Mutations in a nanobody directed against a Streptomyces SnoaL-like protein

The target was a SnoaL-like domain-containing protein from Streptomyces. Its site combined an exposed loop rich in glycine and proline, hydrophobic strand residues, a tyrosine and several acidic side chains.

Target sequence: MTPNGFPDLPVRVRTYLDAHTRHDVPTAADCFAPAVVVVDDGRAHRGRDAVRAWLDRTSTEYTYTTTPLTAVPHDDRHWTVTQRLEGDFPGGTVDLAHAFTLDDDGRITELTITPCM

Starting nanobody sequence: EVQLVESGGRLVRTGGSLRLSCAASGFTSSIKQMGWFRQAPGKEREVVAAILLRFPVTWHADSVKGRFTISRDNAKNTVYLQMNSLKPEDTAVYYCAALRKPTKDLGRMEYWGQGTQVTVSS

Predicted structure:
């Protein structure tokens, strides 16, 4: 991930977004708590193994670039990062909201990804 | 192999509505993009709408924008084309198409259905 002036992002959120952009699945997976839940397109992936499989699939399914648009802290443990995906798919562009929840150790316990209308 | 079967085409009056369905079967887990195409008599086949099955991002041709809507039901491996405010110019054979690797080159598709006839009378 190539952040454009979001210096206040929690370390593991920044690390995750950067690693995911690089298709560095091991680094991205290490940002999650063991009991993490990822909800992507309304489908839940629960726990370390399921989220790792999800990362493997999404890192290879589509060709796109990401540009972070906004990063909004709701509190110390809840952040929403909106990313613009541009790529080789119908319409060519989609904005995705990434809602992160962190634990006391700064690990990601929840990630929900939804399209912005 | 992936097989696509369209249904729902029929005769309808100007201003009417139709819903087309395209059911996919076979090795459908690899399909990431689907679309609707049409070919009117004496015309080249043209793309009408396309959908990325994940993050359902849709695209519609300008000639149908606001009147036609592509949608999906991934549990049924089915896409739909809701056609409202139909015009005689919409008369065509409508084809469903599918693709494993998404592309914004919307004419490039791997799998095609046999087509369903839509006729819009004056």
């Amino acid at each position: 991930m190539t952040p454009n002036g979001f210096p206040d992002l929690p370390v593991r959120v920044r690390t995750y977004l950067d690693a995911h952009t690089r298709h560095d699945v091991p680094t991205a997976a290490d940002c999650f708590a063991p009991a993490v839940v990822v909800v992507d397109d309304g489908r839940a992936h629960r726990g370390r193994d399921a989220v790792r499989a999800w990362l493997d699939r999404t890192s290879t399914e589509y060709t796109y670039t990401t540009t972070p648009l906004t990063a909004v802290p709701h509190d110390d443990r809840h952040w929403t990062v909106t990313q613009r995906l541009e790529g080789d798919f119908p319409g060519g562009t989609v904005d995705l909201a990434h809602a992160f929840t962190l634990d006391d150790d700064g690990r990601i316990t929840e990630l929900t990804i939804t399209p912005c209308m | 192999e992936v097989q696509l079967v369209e249904s729902g085409g029929r005769l309808v009056r100007t201003g009417g509505s139709l819903r087309l369905s395209c059911a996919a079967s076979g090795f459908t887990s690899s399909i990431k993009q689907m679309g609707w195409f049409r070919q009117a008599p004496g015309k080249e086949r043209e793309v009408v709408a396309a959908i990325l099955l994940r993050f359902p991002v849709t695209w519609h041709a300008d000639s149908v924008k606001g009147r036609f809507t592509i949608s999906r039901d991934n549990a049924k491996n089915t896409v739909y084309l809701q056609m409202n405010s139909l015009k005689p110019e919409d008369t065509a054979v409508y084809y469903c198409a599918a693709l494993r690797k998404p592309t914004k080159d919307l004419g490039r598709m791997e799998y095609w259905g046999q087509g369903t006839q839509v006729t819009v009378s004056s």

Numbering was sequential along each chain and followed no antibody scheme. All structures and binding outcomes were computed, and none was measured.

In the starting model, binder Gln33, Ala50, Trp59 and Leu106 surrounded target Pro90, while binder Leu52 and Pro102 lay against target Tyr62 and Phe89. Binder Arg54 and Arg72 formed salt bridges with target Asp40 and Asp41, respectively, and CDR3 hydrogen-bonded to target Asp88. Each mutant was made from, and compared with, the best design so far, termed the incumbent.

1. Leu52Phe with Thr103His gave essentially no predicted change, and the incumbent stayed. In CDR2, Phe52 kept the leucine's partners and added target Pro90. In CDR3, His103 and neighbouring Lys104 no longer hydrogen-bonded to target Asp88. Added packing may have offset the lost bonds, but the two effects were not separated.

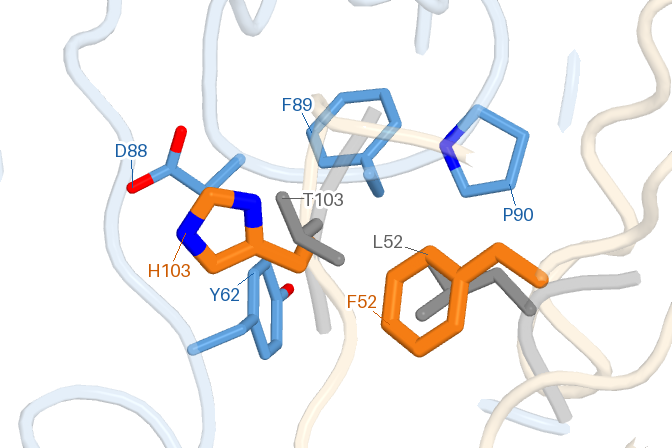
Leu52Phe and Thr103His, with old side chains in gray, new ones in orange, and target Tyr62, Asp88, Phe89 and Pro90 in blue. These views use one predicted model apiece and draw its polar contacts as dashes; the text goes by what most predictions agree on, which may be fewer bonds.

2. The Pro102Tyr mutant was expected to bind far less avidly than the incumbent. The CDR3 proline had rested against target Tyr62 and Phe89, whereas the mutant could not be placed reliably. The compact ring probably suited the available space and restrained the loop in a way that tyrosine could not.

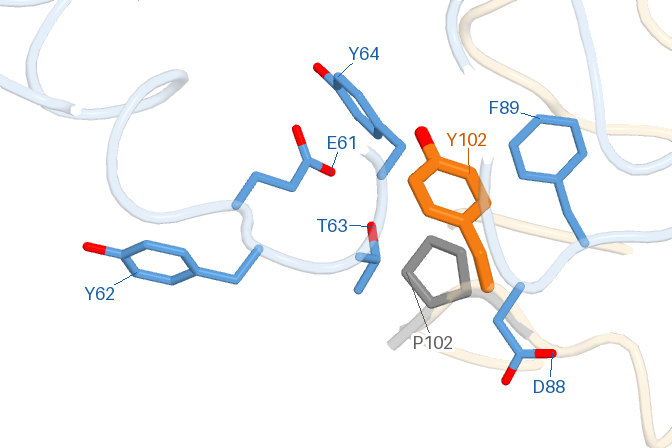
Pro102Tyr amid target residues including Tyr62, Asp88 and Phe89.

3. With Thr58Pro, predicted association improved, and the mutation was carried forward. Neither residue at this CDR2 position touched the target consistently. Elsewhere, binder Arg54 gained packing and Lys76 a salt bridge with target Asp41, although Lys76 also approached the like-charged target Arg43. Proline may have acted indirectly by restricting the backbone.

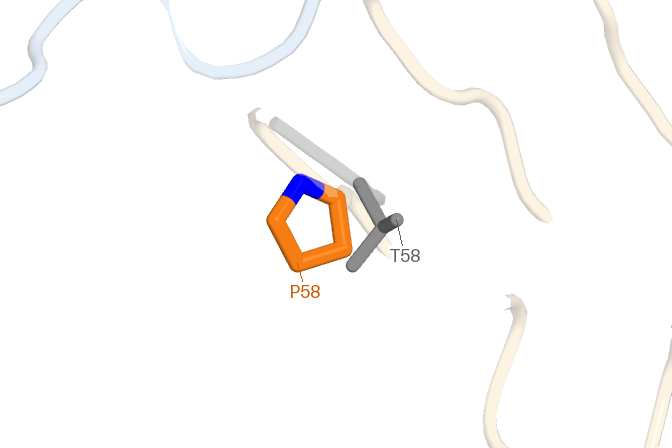
Thr58Pro, with no target residue near enough to be drawn.

4. Ile51Ser produced a large predicted regression from the incumbent. Both residues at this CDR2 position only grazed target Pro90. Binder Leu52 gained packing there, but Arg54 and Lys76 lost contacts with target Asp41, and Val57 with target Phe89. Isoleucine probably supported the loop from within, a role poorly suited to a small polar residue.

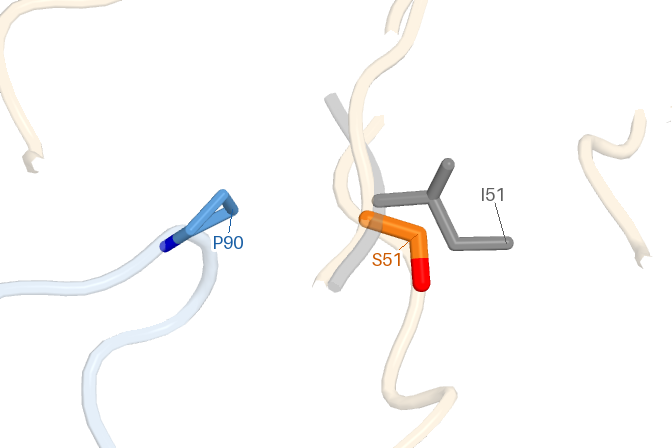
Ile51Ser beside target Pro90.

5. The Ile51Thr mutant was predicted to bind less avidly than the incumbent. Contacts changed much as with serine, except that the salt bridge from binder Lys76 to target Asp41 survived. Threonine's branched shape may have preserved some of isoleucine's support, consistent with the smaller penalty.

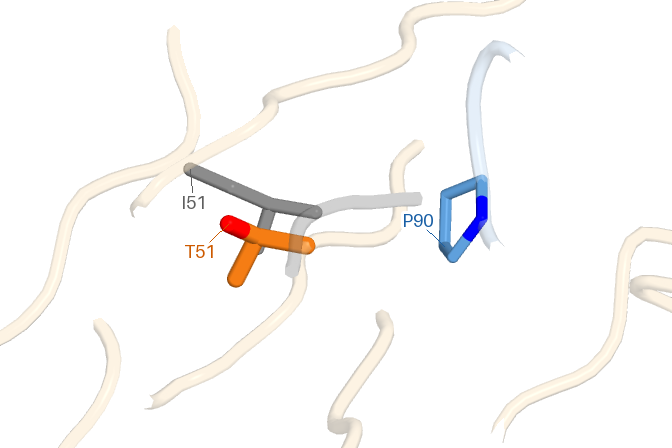
Ile51Thr beside target Pro90.

6. With Arg54Tyr, modelled association deteriorated sharply. The CDR2 arginine had paired with target Asp40 and lain against Asp41, Thr58 and Tyr62; tyrosine met only target Arg57 and Tyr62. Binder Lys76 also lost its salt bridge. New packing by binder Pro56 against both aspartates apparently could not replace positive charge at this acidic patch.

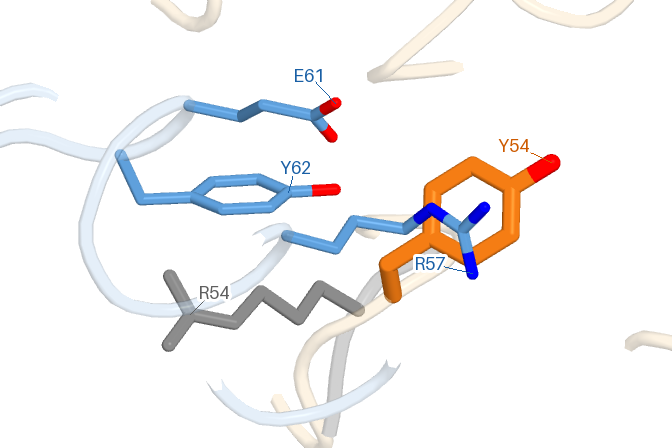
Arg54Tyr with target Arg57, Glu61 and Tyr62, the old binder superposed on the new pose.

7. Gln33Leu brought no appreciable change in predicted binding and was not retained. Either CDR1 side chain covered target Pro90, suggesting that the amide was dispensable. A few contacts elsewhere, including a hydrogen bond from binder Thr103 to target Asp88, disappeared without evident cost.

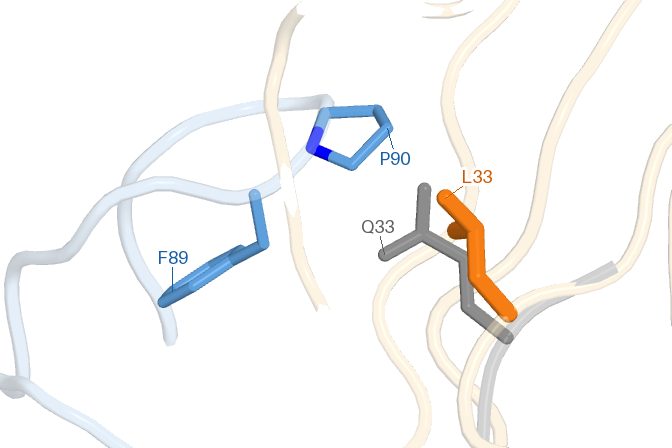
Gln33Leu near target Phe89 and Pro90.

8. The Trp59Glu mutant was expected to bind less avidly than the incumbent. At this CDR2 position, glutamate still touched target Pro90 and added a hydrogen bond to the Gly91 backbone, while binder Val57 lost contact with target Phe89. The new bond probably did not repay the cost of placing a charge against a largely nonpolar surface.

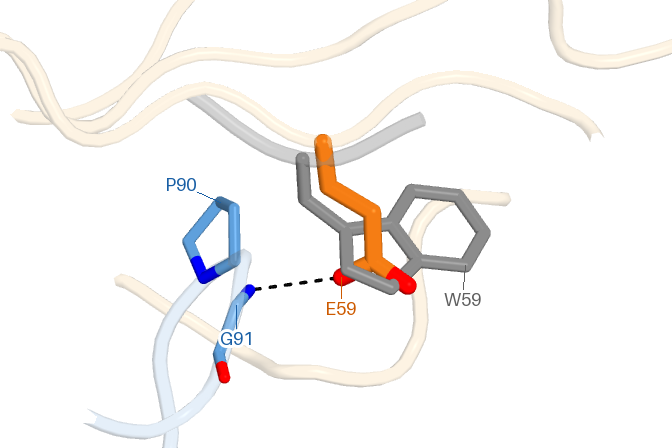
Trp59Glu beside target Pro90 and Gly91.

9. With Leu53Met, predicted association deteriorated. Both CDR2 residues merely brushed target Asp41, so direct contact did not explain the result. Binder Arg54 and Lys76 lost contacts with that aspartate, and Val57 with target Phe89, suggesting a disturbance in the seating of the loop.

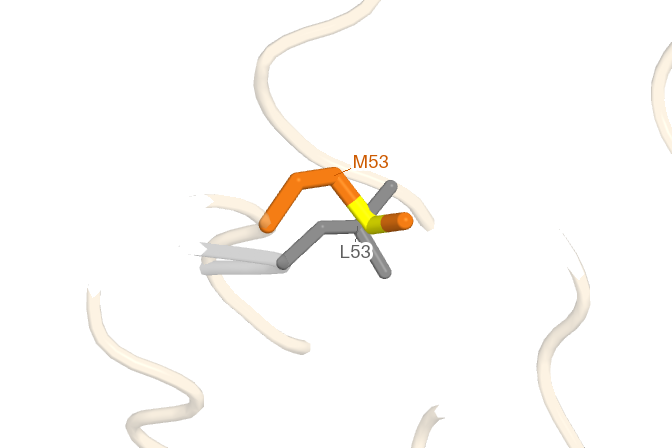
Leu53Met, with no target residue within drawing distance.

10. Arg54Asn with Thr103Asn caused a large computed regression, and no dependable binding geometry emerged. The mutations replaced the CDR2 charge paired with target Asp40 and the CDR3 threonine bonded to target Asp88. Two polar anchors were thus altered at once, and neither could be blamed alone.

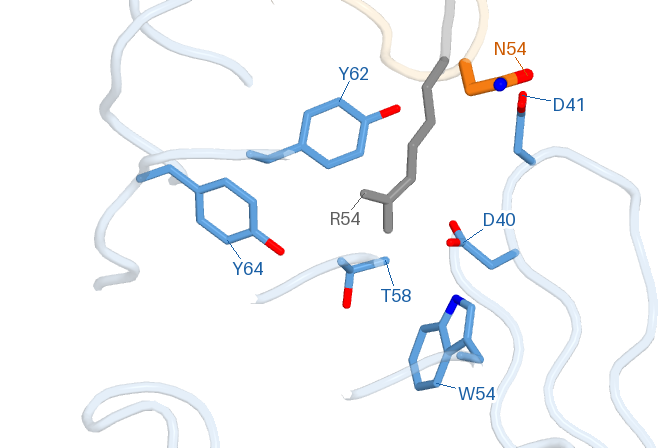
Arg54Asn superposed on the earlier design's pose, among target residues including Asp40, Asp41, Thr58 and Tyr62.

11. The Thr103Val and Lys104Phe double mutant was predicted to bind far less avidly than the incumbent. Both original CDR3 residues had hydrogen-bonded to target Asp88, whereas the mutant's placement was uncertain. Two hydrophobic side chains were plausibly poor neighbours for a carboxylate, although their separate effects were unresolved.

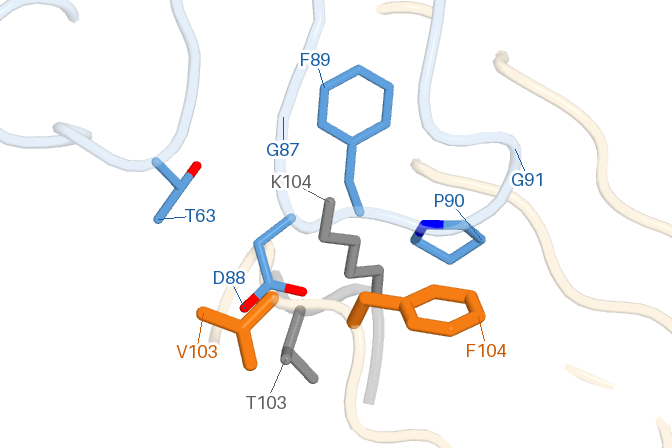
Thr103Val and Lys104Phe with target Thr63 and the loop from Gly87 to Gly91.

12. With Thr103Leu alone, modelled association deteriorated greatly. Leucine made only glancing contact with target Asp88 and Pro90, and the hydrogen bonds from binder positions 103 and 104 to Asp88 vanished. Their loss probably mattered, yet the first mutant had tolerated it, perhaps because histidine was polar or because the accompanying Phe52 compensated.

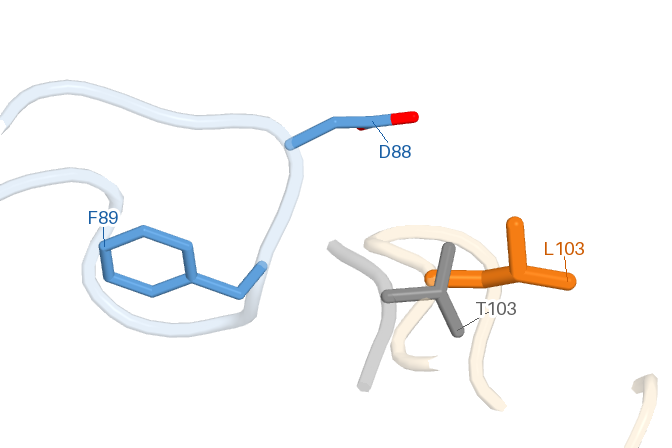
Thr103Leu near target Asp88 and Phe89.

13. Pro56Gly yielded a predicted improvement and joined Thr58Pro in the incumbent. Neither CDR2 residue made a persistent target contact, but adjacent binder Phe55 exchanged target Leu85 for Asp41, Ile113 and Pro115. Glycine's backbone freedom probably let the ring settle there. The gain came despite loss of the contacts from binder Arg54 and Lys76 to target Asp41.

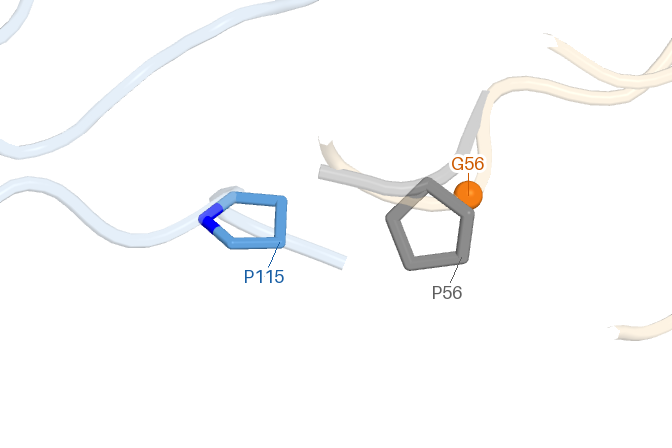
Pro56Gly near target Pro115.

14. The Ile51Asp mutant was expected to bind far less avidly than the incumbent. Although isoleucine had scarcely reached target Pro90, its replacement left no trustworthy model of the complex. As with serine and threonine, this suggested a need for hydrophobic support beneath CDR2.

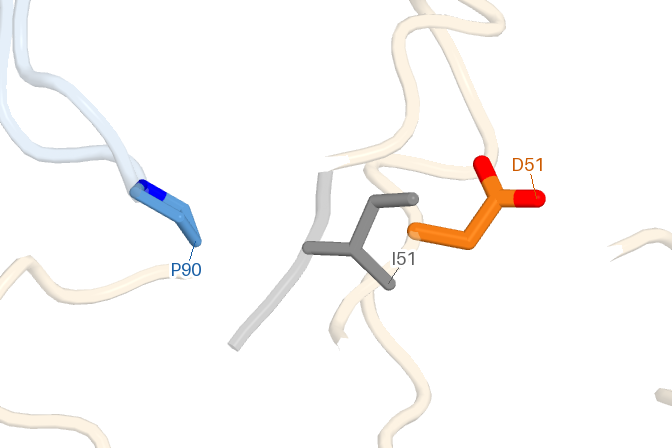
Ile51Asp beside target Pro90.

15. With Arg54Lys and Phe55Tyr, predicted association improved, and both CDR2 mutations were carried forward. Lysine preserved the salt bridge to target Asp40 and the packing against Tyr62. Tyrosine kept the phenylalanine's contacts with target Asp41, Leu96, Ile113 and Pro115, adding packing and a hydrogen bond to Asp40, while binder Leu52 lost contact with target Tyr62. The new hydroxyl was a plausible contributor, but neither mutation was tested alone.

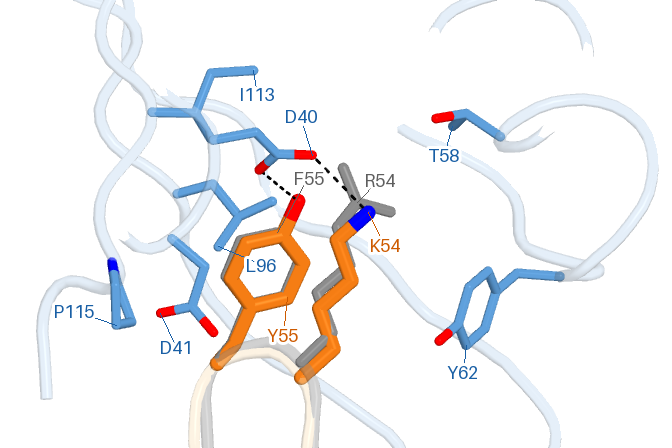
Arg54Lys and Phe55Tyr among target residues including Asp40, Asp41, Tyr62, Leu96, Ile113 and Pro115.

16. Leu52Met left predicted binding about level with the incumbent and was not retained. The CDR2 methionine kept contact with target Phe89 and regained Tyr62. Either hydrophobic side chain appeared adequate against these aromatic rings.

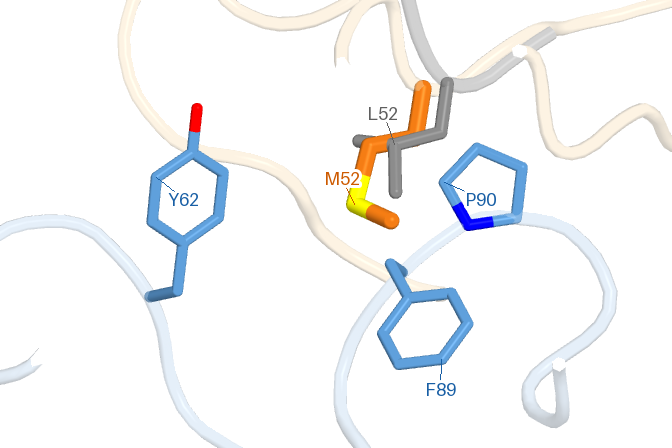
Leu52Met with target Tyr62, Phe89 and Pro90.

17. The Trp59Leu mutant was expected to bind much as the incumbent did and was not adopted. Leucine still covered target Pro90, although binder Leu106 no longer did. Set against the glutamate result, this suggested that nonpolar character mattered more here than a large ring.

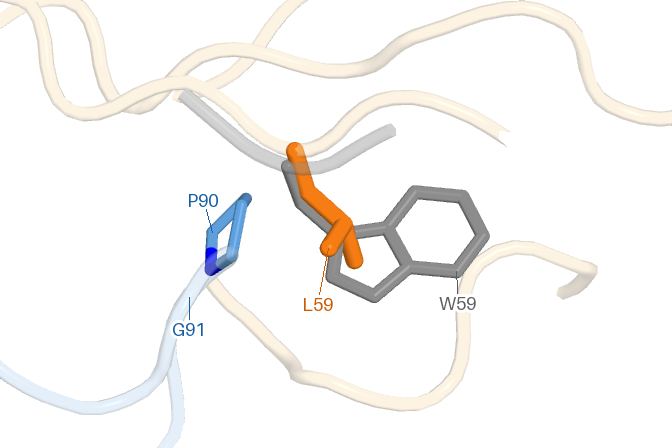
Trp59Leu beside target Pro90 and Gly91.

18. With Val57Trp and Trp59Phe, modelled association deteriorated. In CDR2, Trp57 added target Tyr64, Leu85 and Leu96 to the valine's partners, Phe89 and Val94, and Phe59 touched target Gly91 as well as Pro90. However, the binder shifted, and its Lys54 lost the salt bridge to target Asp40. Bulk at position 57 may have displaced the loop, although the mutations were not separated.

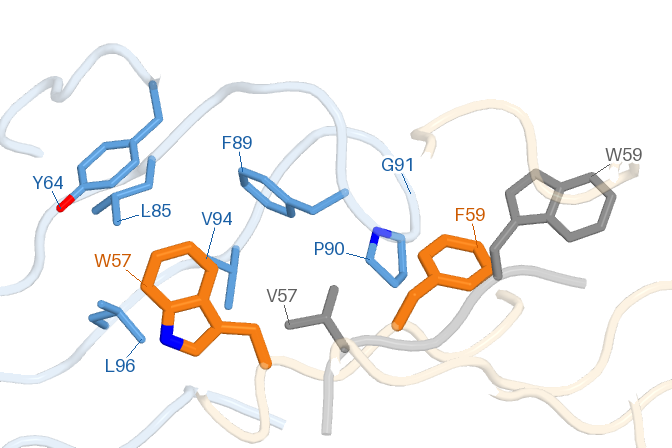
Val57Trp and Trp59Phe with target Tyr64, Leu85, Phe89, Pro90, Gly91, Val94 and Leu96.

The best design overall was mutant 15, which carried Arg54Lys, Phe55Tyr, Pro56Gly and Thr58Pro, all in CDR2. It was predicted to bind far better than the starting nanobody, and its interface was modelled with confidence.

Final nanobody sequence: EVQLVESGGRLVRTGGSLRLSCAASGFTSSIKQMGWFRQAPGKEREVVAAILLKYGVPWHADSVKGRFTISRDNAKNTVYLQMNSLKPEDTAVYYCAALRKPTKDLGRMEYWGQGTQVTVSS

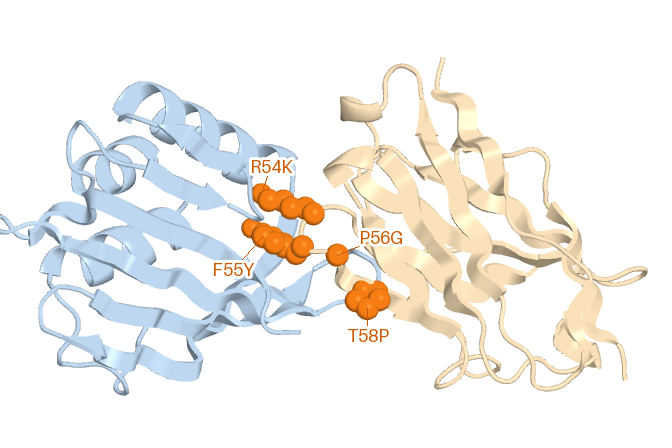
The final complex, with the target in pale blue, the binder in pale orange and side chains differing from the start as orange spheres.

The predictions favored a binder that met the target's acidic patch with a positive charge at position 54 and an aromatic ring at 55. The best pairing was lysine and tyrosine, both engaging target Asp40, with the ring lying against target Leu96, Ile113 and Pro115 and binder Arg72 paired with Asp41. In CDR3, they favored Pro102 against target Tyr62 and Phe89, and Thr103 and Lys104 hydrogen-bonded to target Asp88. Nonpolar side chains at binder positions 52, 57 and 59 suited the surface around target Phe89 and Pro90, with some latitude at 52 and 59. Binder Ile51, Leu53, Gly56 and Pro58 were preferred despite little direct contact, probably because they shaped CDR2.

The predictions disfavored polar residues at binder position 51, loss of charge at 54, an acidic residue at 59, a bulky aromatic at 102 and hydrophobic replacements at 103. They also disfavored tryptophan at 57 combined with phenylalanine at 59, where broader packing came with a shifted binder and a lost salt bridge.